Designing a Minibinder Against an RNase P/MRP p30 Subunit

The chemical problem here was a greasy surface with a polar rim. The target was the putative subunit p30 of RNase P/RNase MRP from Ordospora; RNase P is best known for trimming the leader from precursor tRNAs. The chosen site combined methionines, valines, an alanine and an isoleucine with charged neighbors and exposed loop backbone. A binder had to bury nonpolar side chains there and still satisfy the polar groups around them.

Every structure and every binding outcome described here came from a structure prediction model, not from an experiment. Whether any of these designs really binds is unknown.

Target sequence: MYFDVNVDGRYPIDEANALLENECDGMCFNNTVDARDVMQMKQHDLLVLEGKQVFRRVEIRYSRVDELPSMEVVEAIRRTMKCIVAVLMNESRDFEAIMRIEPDIIAFDFSKRICFPDKMVEEAAKKNIFFELRIAEGLYMKKEKTIWMRNIRKLLAITKGVNVIVSSGAACNTEVKRPFEFVSVLQGVGVDESCARRVLMNSARMLRSCKYLICGETRMR

Starting minibinder: SKKKAKFIVTKNKDGSKTLNLTVEDENGEITPFRLTYKNKKQMELTLRIVNFILSNFMADPGIPVEVIIESEDPEMGRRLREVFDEVDRARQ

In the starting model, the binder used two elements. Along strand 3, T31 and F33 packed against the target's R79, T31 also hydrogen-bonded to K82, and the backbone of P32 hydrogen-bonded to R79. From helix 1, F52 sat among the target's M39, M41, I77, T80 and M81. Beside it, I49 packed on V73, R48 on M39, and N56 on T80, with the N56 side chain also hydrogen-bonding to the backbone of M41 and Q43. This design was the first template, and each mutant was compared with the best design up to that point.

Mutant 1. Two substitutions were made together, E29W on strand 3 and I49D on helix 1. In the template, E29 only grazed the target's I214, while I49 packed on V73. The binder with E29W and I49D was predicted to bind the target far less avidly than the template, which was kept. The model no longer settled on a placement for either residue. A charged aspartate probably suited the nonpolar V73 badly, but the pair could not say how much E29W contributed.

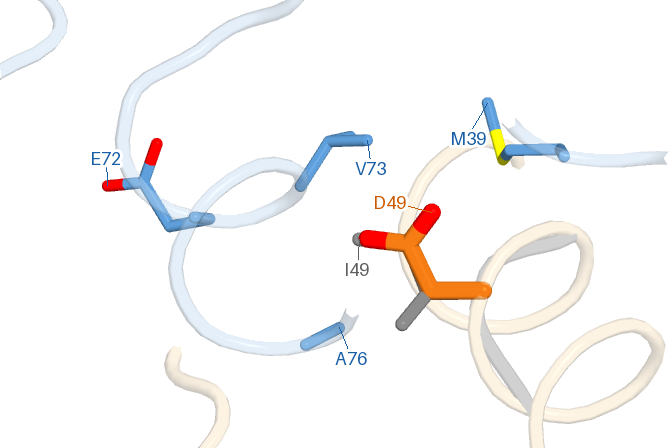
I49D with the target's M39, E72, V73 and A76, the variant laid onto the earlier design's pose; the old side chain is gray, the new one orange and the target's residues blue. Throughout, dashed lines are the polar contacts of just the one model drawn; some don't hold up in repeat predictions, and the text doesn't count them.

Mutant 2. The substitution was I49N alone, at the same helix 1 position facing V73. With I49N applied, predicted binding went down by a large margin, and the template stayed. Again no reliable placement emerged. Asparagine carries no charge, so polarity alone was probably enough to spoil this nonpolar contact.

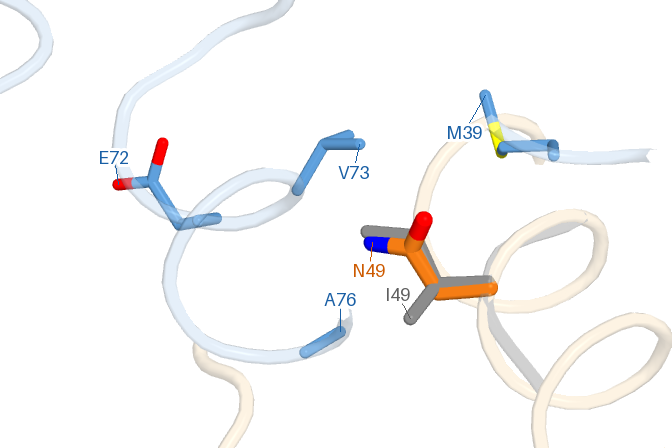
I49N, laid onto the earlier design's pose, with the target's M39, E72, V73 and A76.

Mutant 3. The substitution was F33Y on strand 3, where F33 packed on the target's R79. With F33Y, the complex was predicted to form more readily than the template's, and this mutant became the new template. Y33 kept the packing on R79 and added a hydrogen bond to T80. The pose shifted a little, and F52 now reached A76 as well. The likely gain was a ring that kept its contact while its hydroxyl found a polar partner.

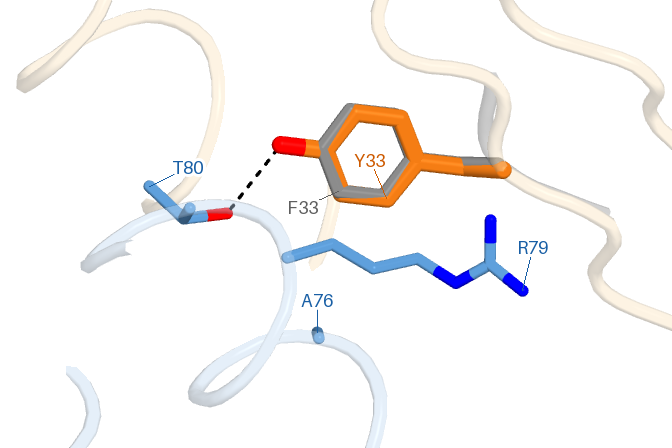
F33Y with the target's A76, R79 and T80.

Mutant 4. The substitution was I49W. In the new template, I49 packed on both E72 and V73 of the target. The binder with I49W was predicted to bind far less avidly than the template, so I49 was retained. The model gave the tryptophan no dependable position. Since this side chain is large and mostly nonpolar, size was the likelier problem here.

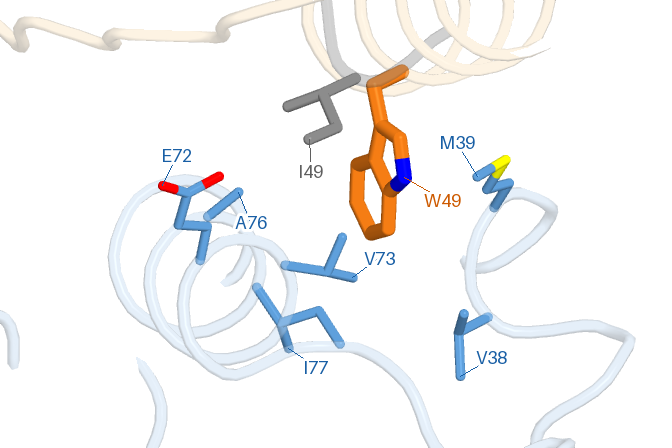
I49W with the target's V38, M39, E72, V73, A76 and I77.

Mutant 5. The substitution was L45Y, one helical turn before I49. L45 made only light contact with the target's M39, S70 and V73. With L45Y applied, predicted binding stayed about flat, and the template was left unchanged. Y45 packed firmly on those same three residues and hydrogen-bonded to S70, while I49 gained contact with M39. The contacts do not explain why these additions brought no predicted benefit.

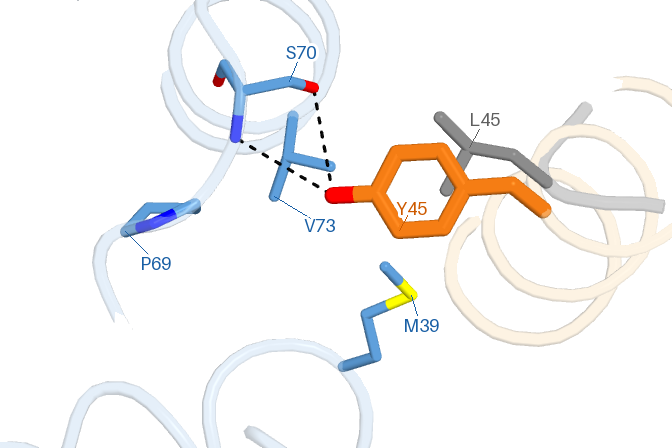
L45Y with the target's M39, P69, S70 and V73.

Mutant 6. P32W and F52Y were introduced together. The backbone of P32 hydrogen-bonded to the target's R79, and F52 packed on M39, M41, A76, I77, T80 and M81. With both substitutions, the complex was predicted to form far less readily, and neither was carried forward. Neither new side chain was placed with confidence. Bulk at 32 or a hydroxyl at 52 could have been responsible, and this mutant could not separate them.

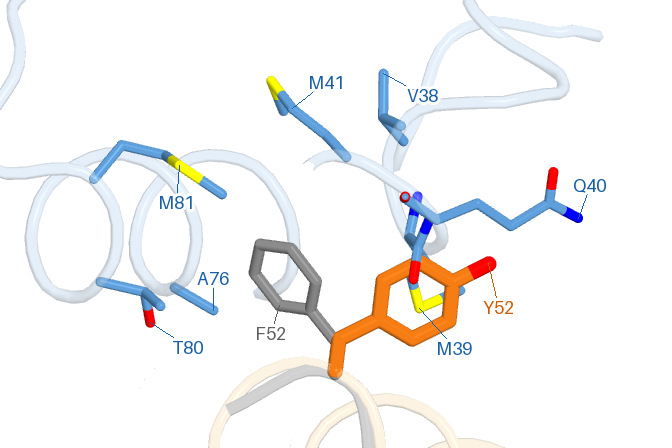
F52Y, laid onto the earlier design's pose, with the target's V38, M39, Q40, M41, A76, T80 and M81.

Mutant 7. This was another pair, Y33Q and F52A. Y33 packed on R79 and hydrogen-bonded to T80, and F52 filled the same nonpolar site as before. The binder with Y33Q and F52A was predicted to bind far less avidly than the template, which survived intact. Both positions lost any trustworthy placement. The pair removed two aromatic rings at once, a plausible reason for the drop, though the share owed to each was unknown.

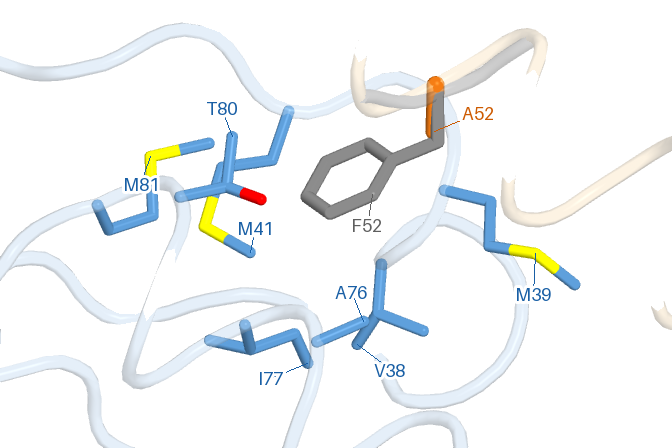
F52A, laid onto the earlier design's pose, with the target's V38, M39, M41, A76, I77, T80 and M81.

Mutant 8. The substitution was F52W, which put a larger aromatic where F52 touched M39, M41, A76, I77, T80 and M81. With F52W applied, predicted binding went far down, and F52 stayed in the template. Yet W52 kept all those contacts, added Q40, and hydrogen-bonded to the backbone of M41. Elsewhere, the backbone of T36 hydrogen-bonded to E72, and I49 packed on M39. The contact list does not account for the loss; the extra size of tryptophan is only a possible cause.

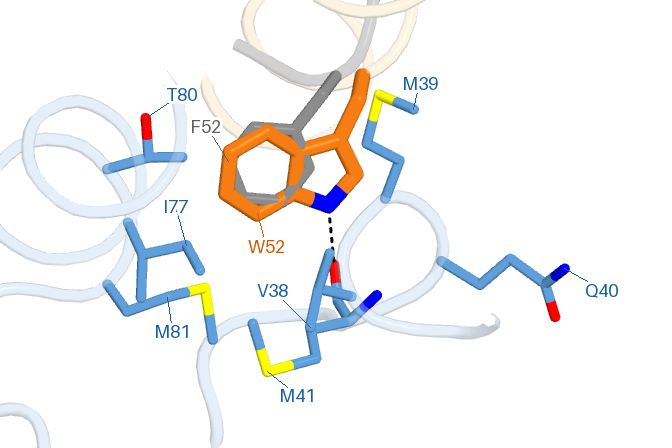
F52W with the target's V38, M39, Q40, M41, I77, T80 and M81.

Mutant 9. The substitution was F52Y, now without P32W, at the same nonpolar site. With F52Y, the complex was predicted to form far less readily than the template's, so phenylalanine remained. Y52 still packed on M39, I77, T80 and M81, but no longer on M41 or A76. I49 gained M39, while N56 lost its hydrogen bond to the backbone of Q43. The added hydroxyl was probably unwelcome among nonpolar neighbors.

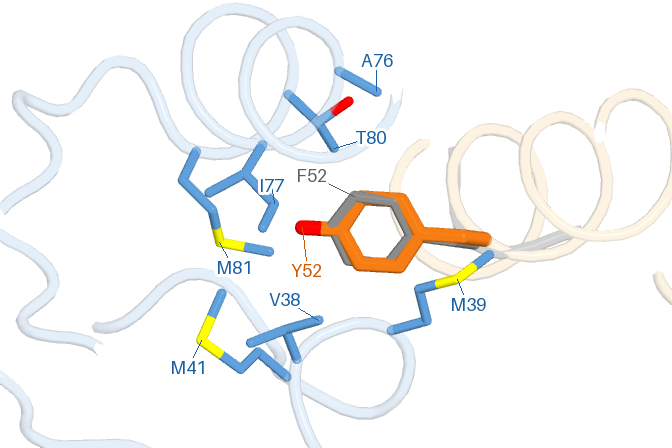
F52Y with the target's V38, M39, M41, A76, I77, T80 and M81.

Mutant 10. The substitution was I53T, next to F52 on helix 1. I53 made only slight contact with the target's T80. The binder with I53T was predicted to bind far less avidly than the template, and I53 was kept. The model could not place T53 reliably. So slight a contact does not explain so large a drop; threonine's greater polarity may have mattered within the binder itself.

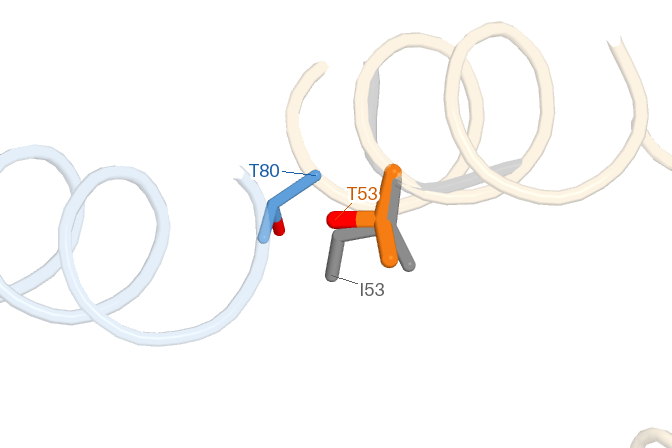
I53T, laid onto the earlier design's pose, with the target's T80.

Mutant 11. The substitution was N56Q, which lengthened the side chain but kept its amide. N56 hydrogen-bonded to the backbone of M41 and Q43 and packed on K42 and T80. With N56Q applied, predicted binding went down, and N56 stayed. Q56 kept the bond to the backbone of M41 and the packing on T80, and it gained M81, but it lost the bond to Q43 and the contact with K42. The longer side chain probably matched the loop less well.

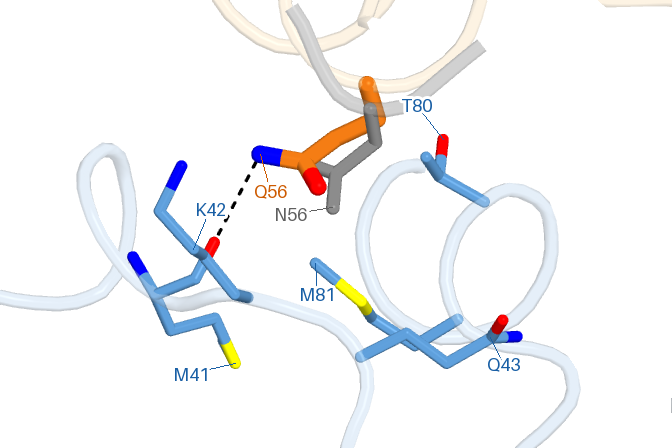
N56Q with the target's M41, K42, Q43, T80 and M81.

Mutant 12. R34K on strand 3 and E70K on strand 4 were made together. Neither R34 nor E70 held a steady contact with the target. With both substitutions, the complex was predicted to form far more readily, and the pair entered the template. K34 and K70 made no steady contact either. R34K preserved a positive charge and E70K reversed a negative one, but the contacts do not explain the gain, nor can it be divided between the two.

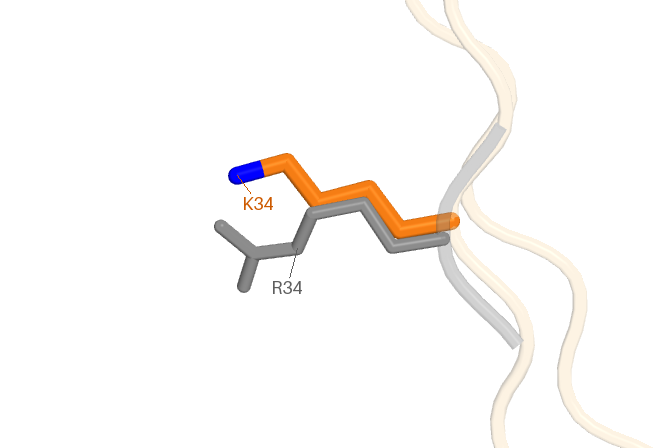
R34K, with no target residue close enough to be drawn.

Mutant 13. I49W returned, this time with I53Y. I49 packed on E72 and V73, and I53 lay lightly against T80. The binder with I49W and I53Y was predicted to bind far less avidly than the template, which did not change. Neither aromatic was placed with confidence. I49W had already failed alone in an earlier template, probably for its size, so this result said little about I53Y.

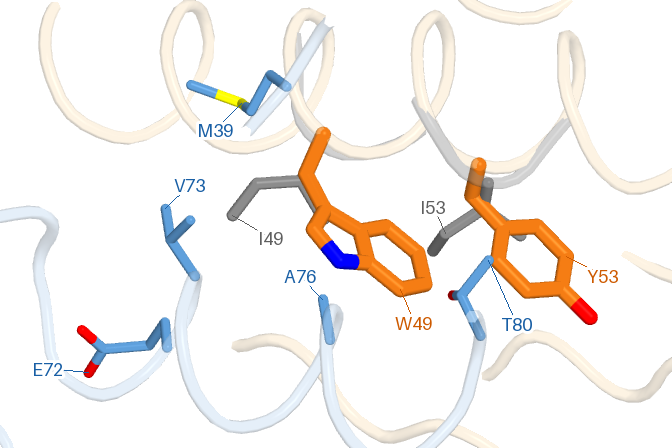
I49W and I53Y, laid onto the earlier design's pose, with the target's M39, E72, V73, A76 and T80.

Mutant 14. The substitution was S55A on helix 1, where S55 just reached the target's K42. With S55A applied, predicted binding went down, and the serine was retained. A55 made no steady contact with the target. Losing the hydroxyl near a lysine may have contributed, though the original contact was slight.

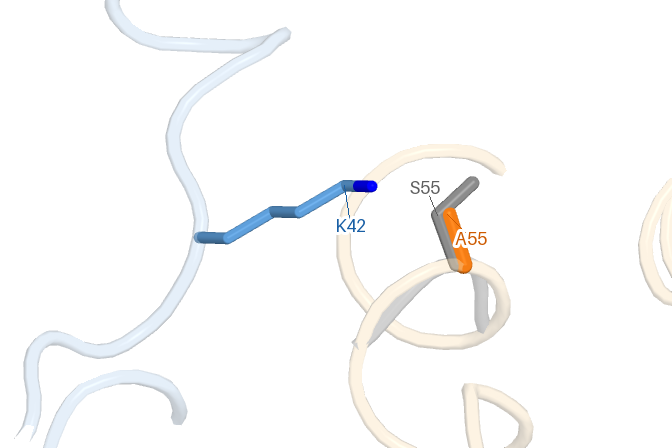
S55A with the target's K42.

Mutant 15. The substitution was R48D, a reversal of charge at a position that packed on M39. With R48D, the complex was predicted to form far less readily, and R48 stayed. The binder took up a different pose, in which D48 packed on and hydrogen-bonded to the target's Y140. Aspartate is shorter as well as oppositely charged, so it probably could not replace arginine's contact with M39.

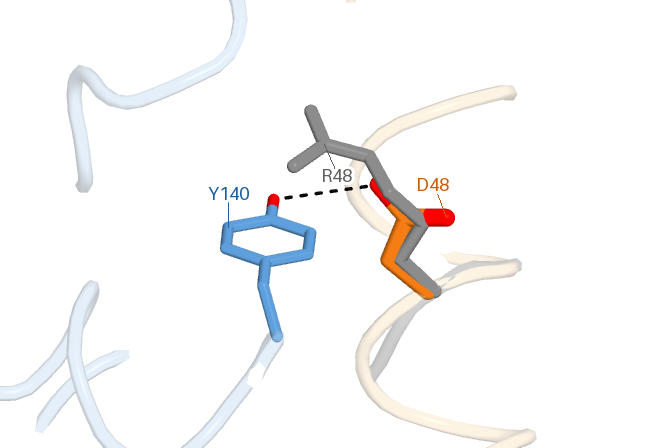
R48D with the target's Y140, the old binder laid onto the new pose.

Mutant 16. The substitution was L45M, at the position that lightly touched M39, S70 and V73. The binder with L45M was predicted to bind less avidly than the template, and leucine was kept. M45 retained only a light touch on M39, and I49 lost its contact with E72. Methionine's more flexible side chain may have held this edge less well.

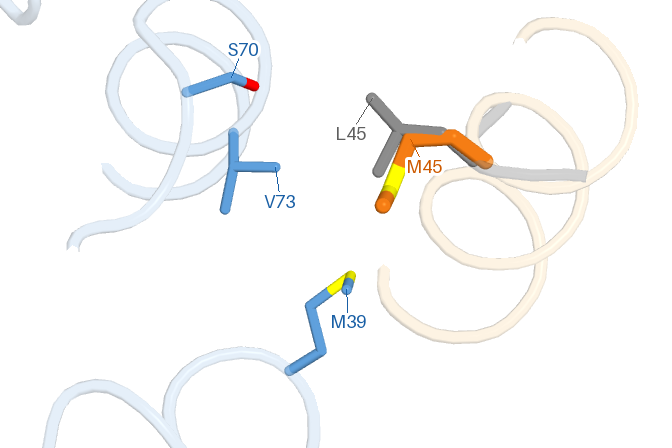
L45M with the target's M39, S70 and V73.

The best design overall was therefore the starting binder with F33Y, R34K and E70K, predicted to bind far more strongly than the start.

Final design: SKKKAKFIVTKNKDGSKTLNLTVEDENGEITPYKLTYKNKKQMELTLRIVNFILSNFMADPGIPVEVIIKSEDPEMGRRLREVFDEVDRARQ

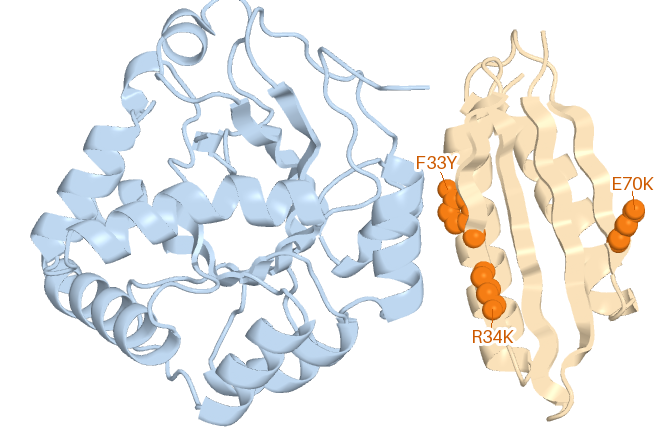
The whole final complex, with the target pale blue, the binder pale orange, and the side chains that differ from the start shown as orange spheres.

What did this target want from a binder? The predictions favored a nonpolar core on helix 1, edged by precise polar contacts. Position 52 called for phenylalanine: tyrosine and tryptophan each failed alone, and alanine failed in a pair. Position 49 favored isoleucine, with asparagine and tryptophan both failing alone, so polar and oversized side chains are best avoided there. Isoleucine also served best at 53, where threonine failed.

Around that core, the predictions favored asparagine at 56 for the loop backbone, serine at 55, and arginine rather than an acid at 48. Position 45 accepted leucine or tyrosine about equally, but not methionine. On strand 3, tyrosine at 33 improved on phenylalanine by serving both R79 and T80; glutamine there was tried only alongside F52A. P32 offered its backbone to R79, and T31 reached R79 and K82, but neither was tested by itself. Lysines at 34 and 70 helped as a pair, for reasons the contacts leave open.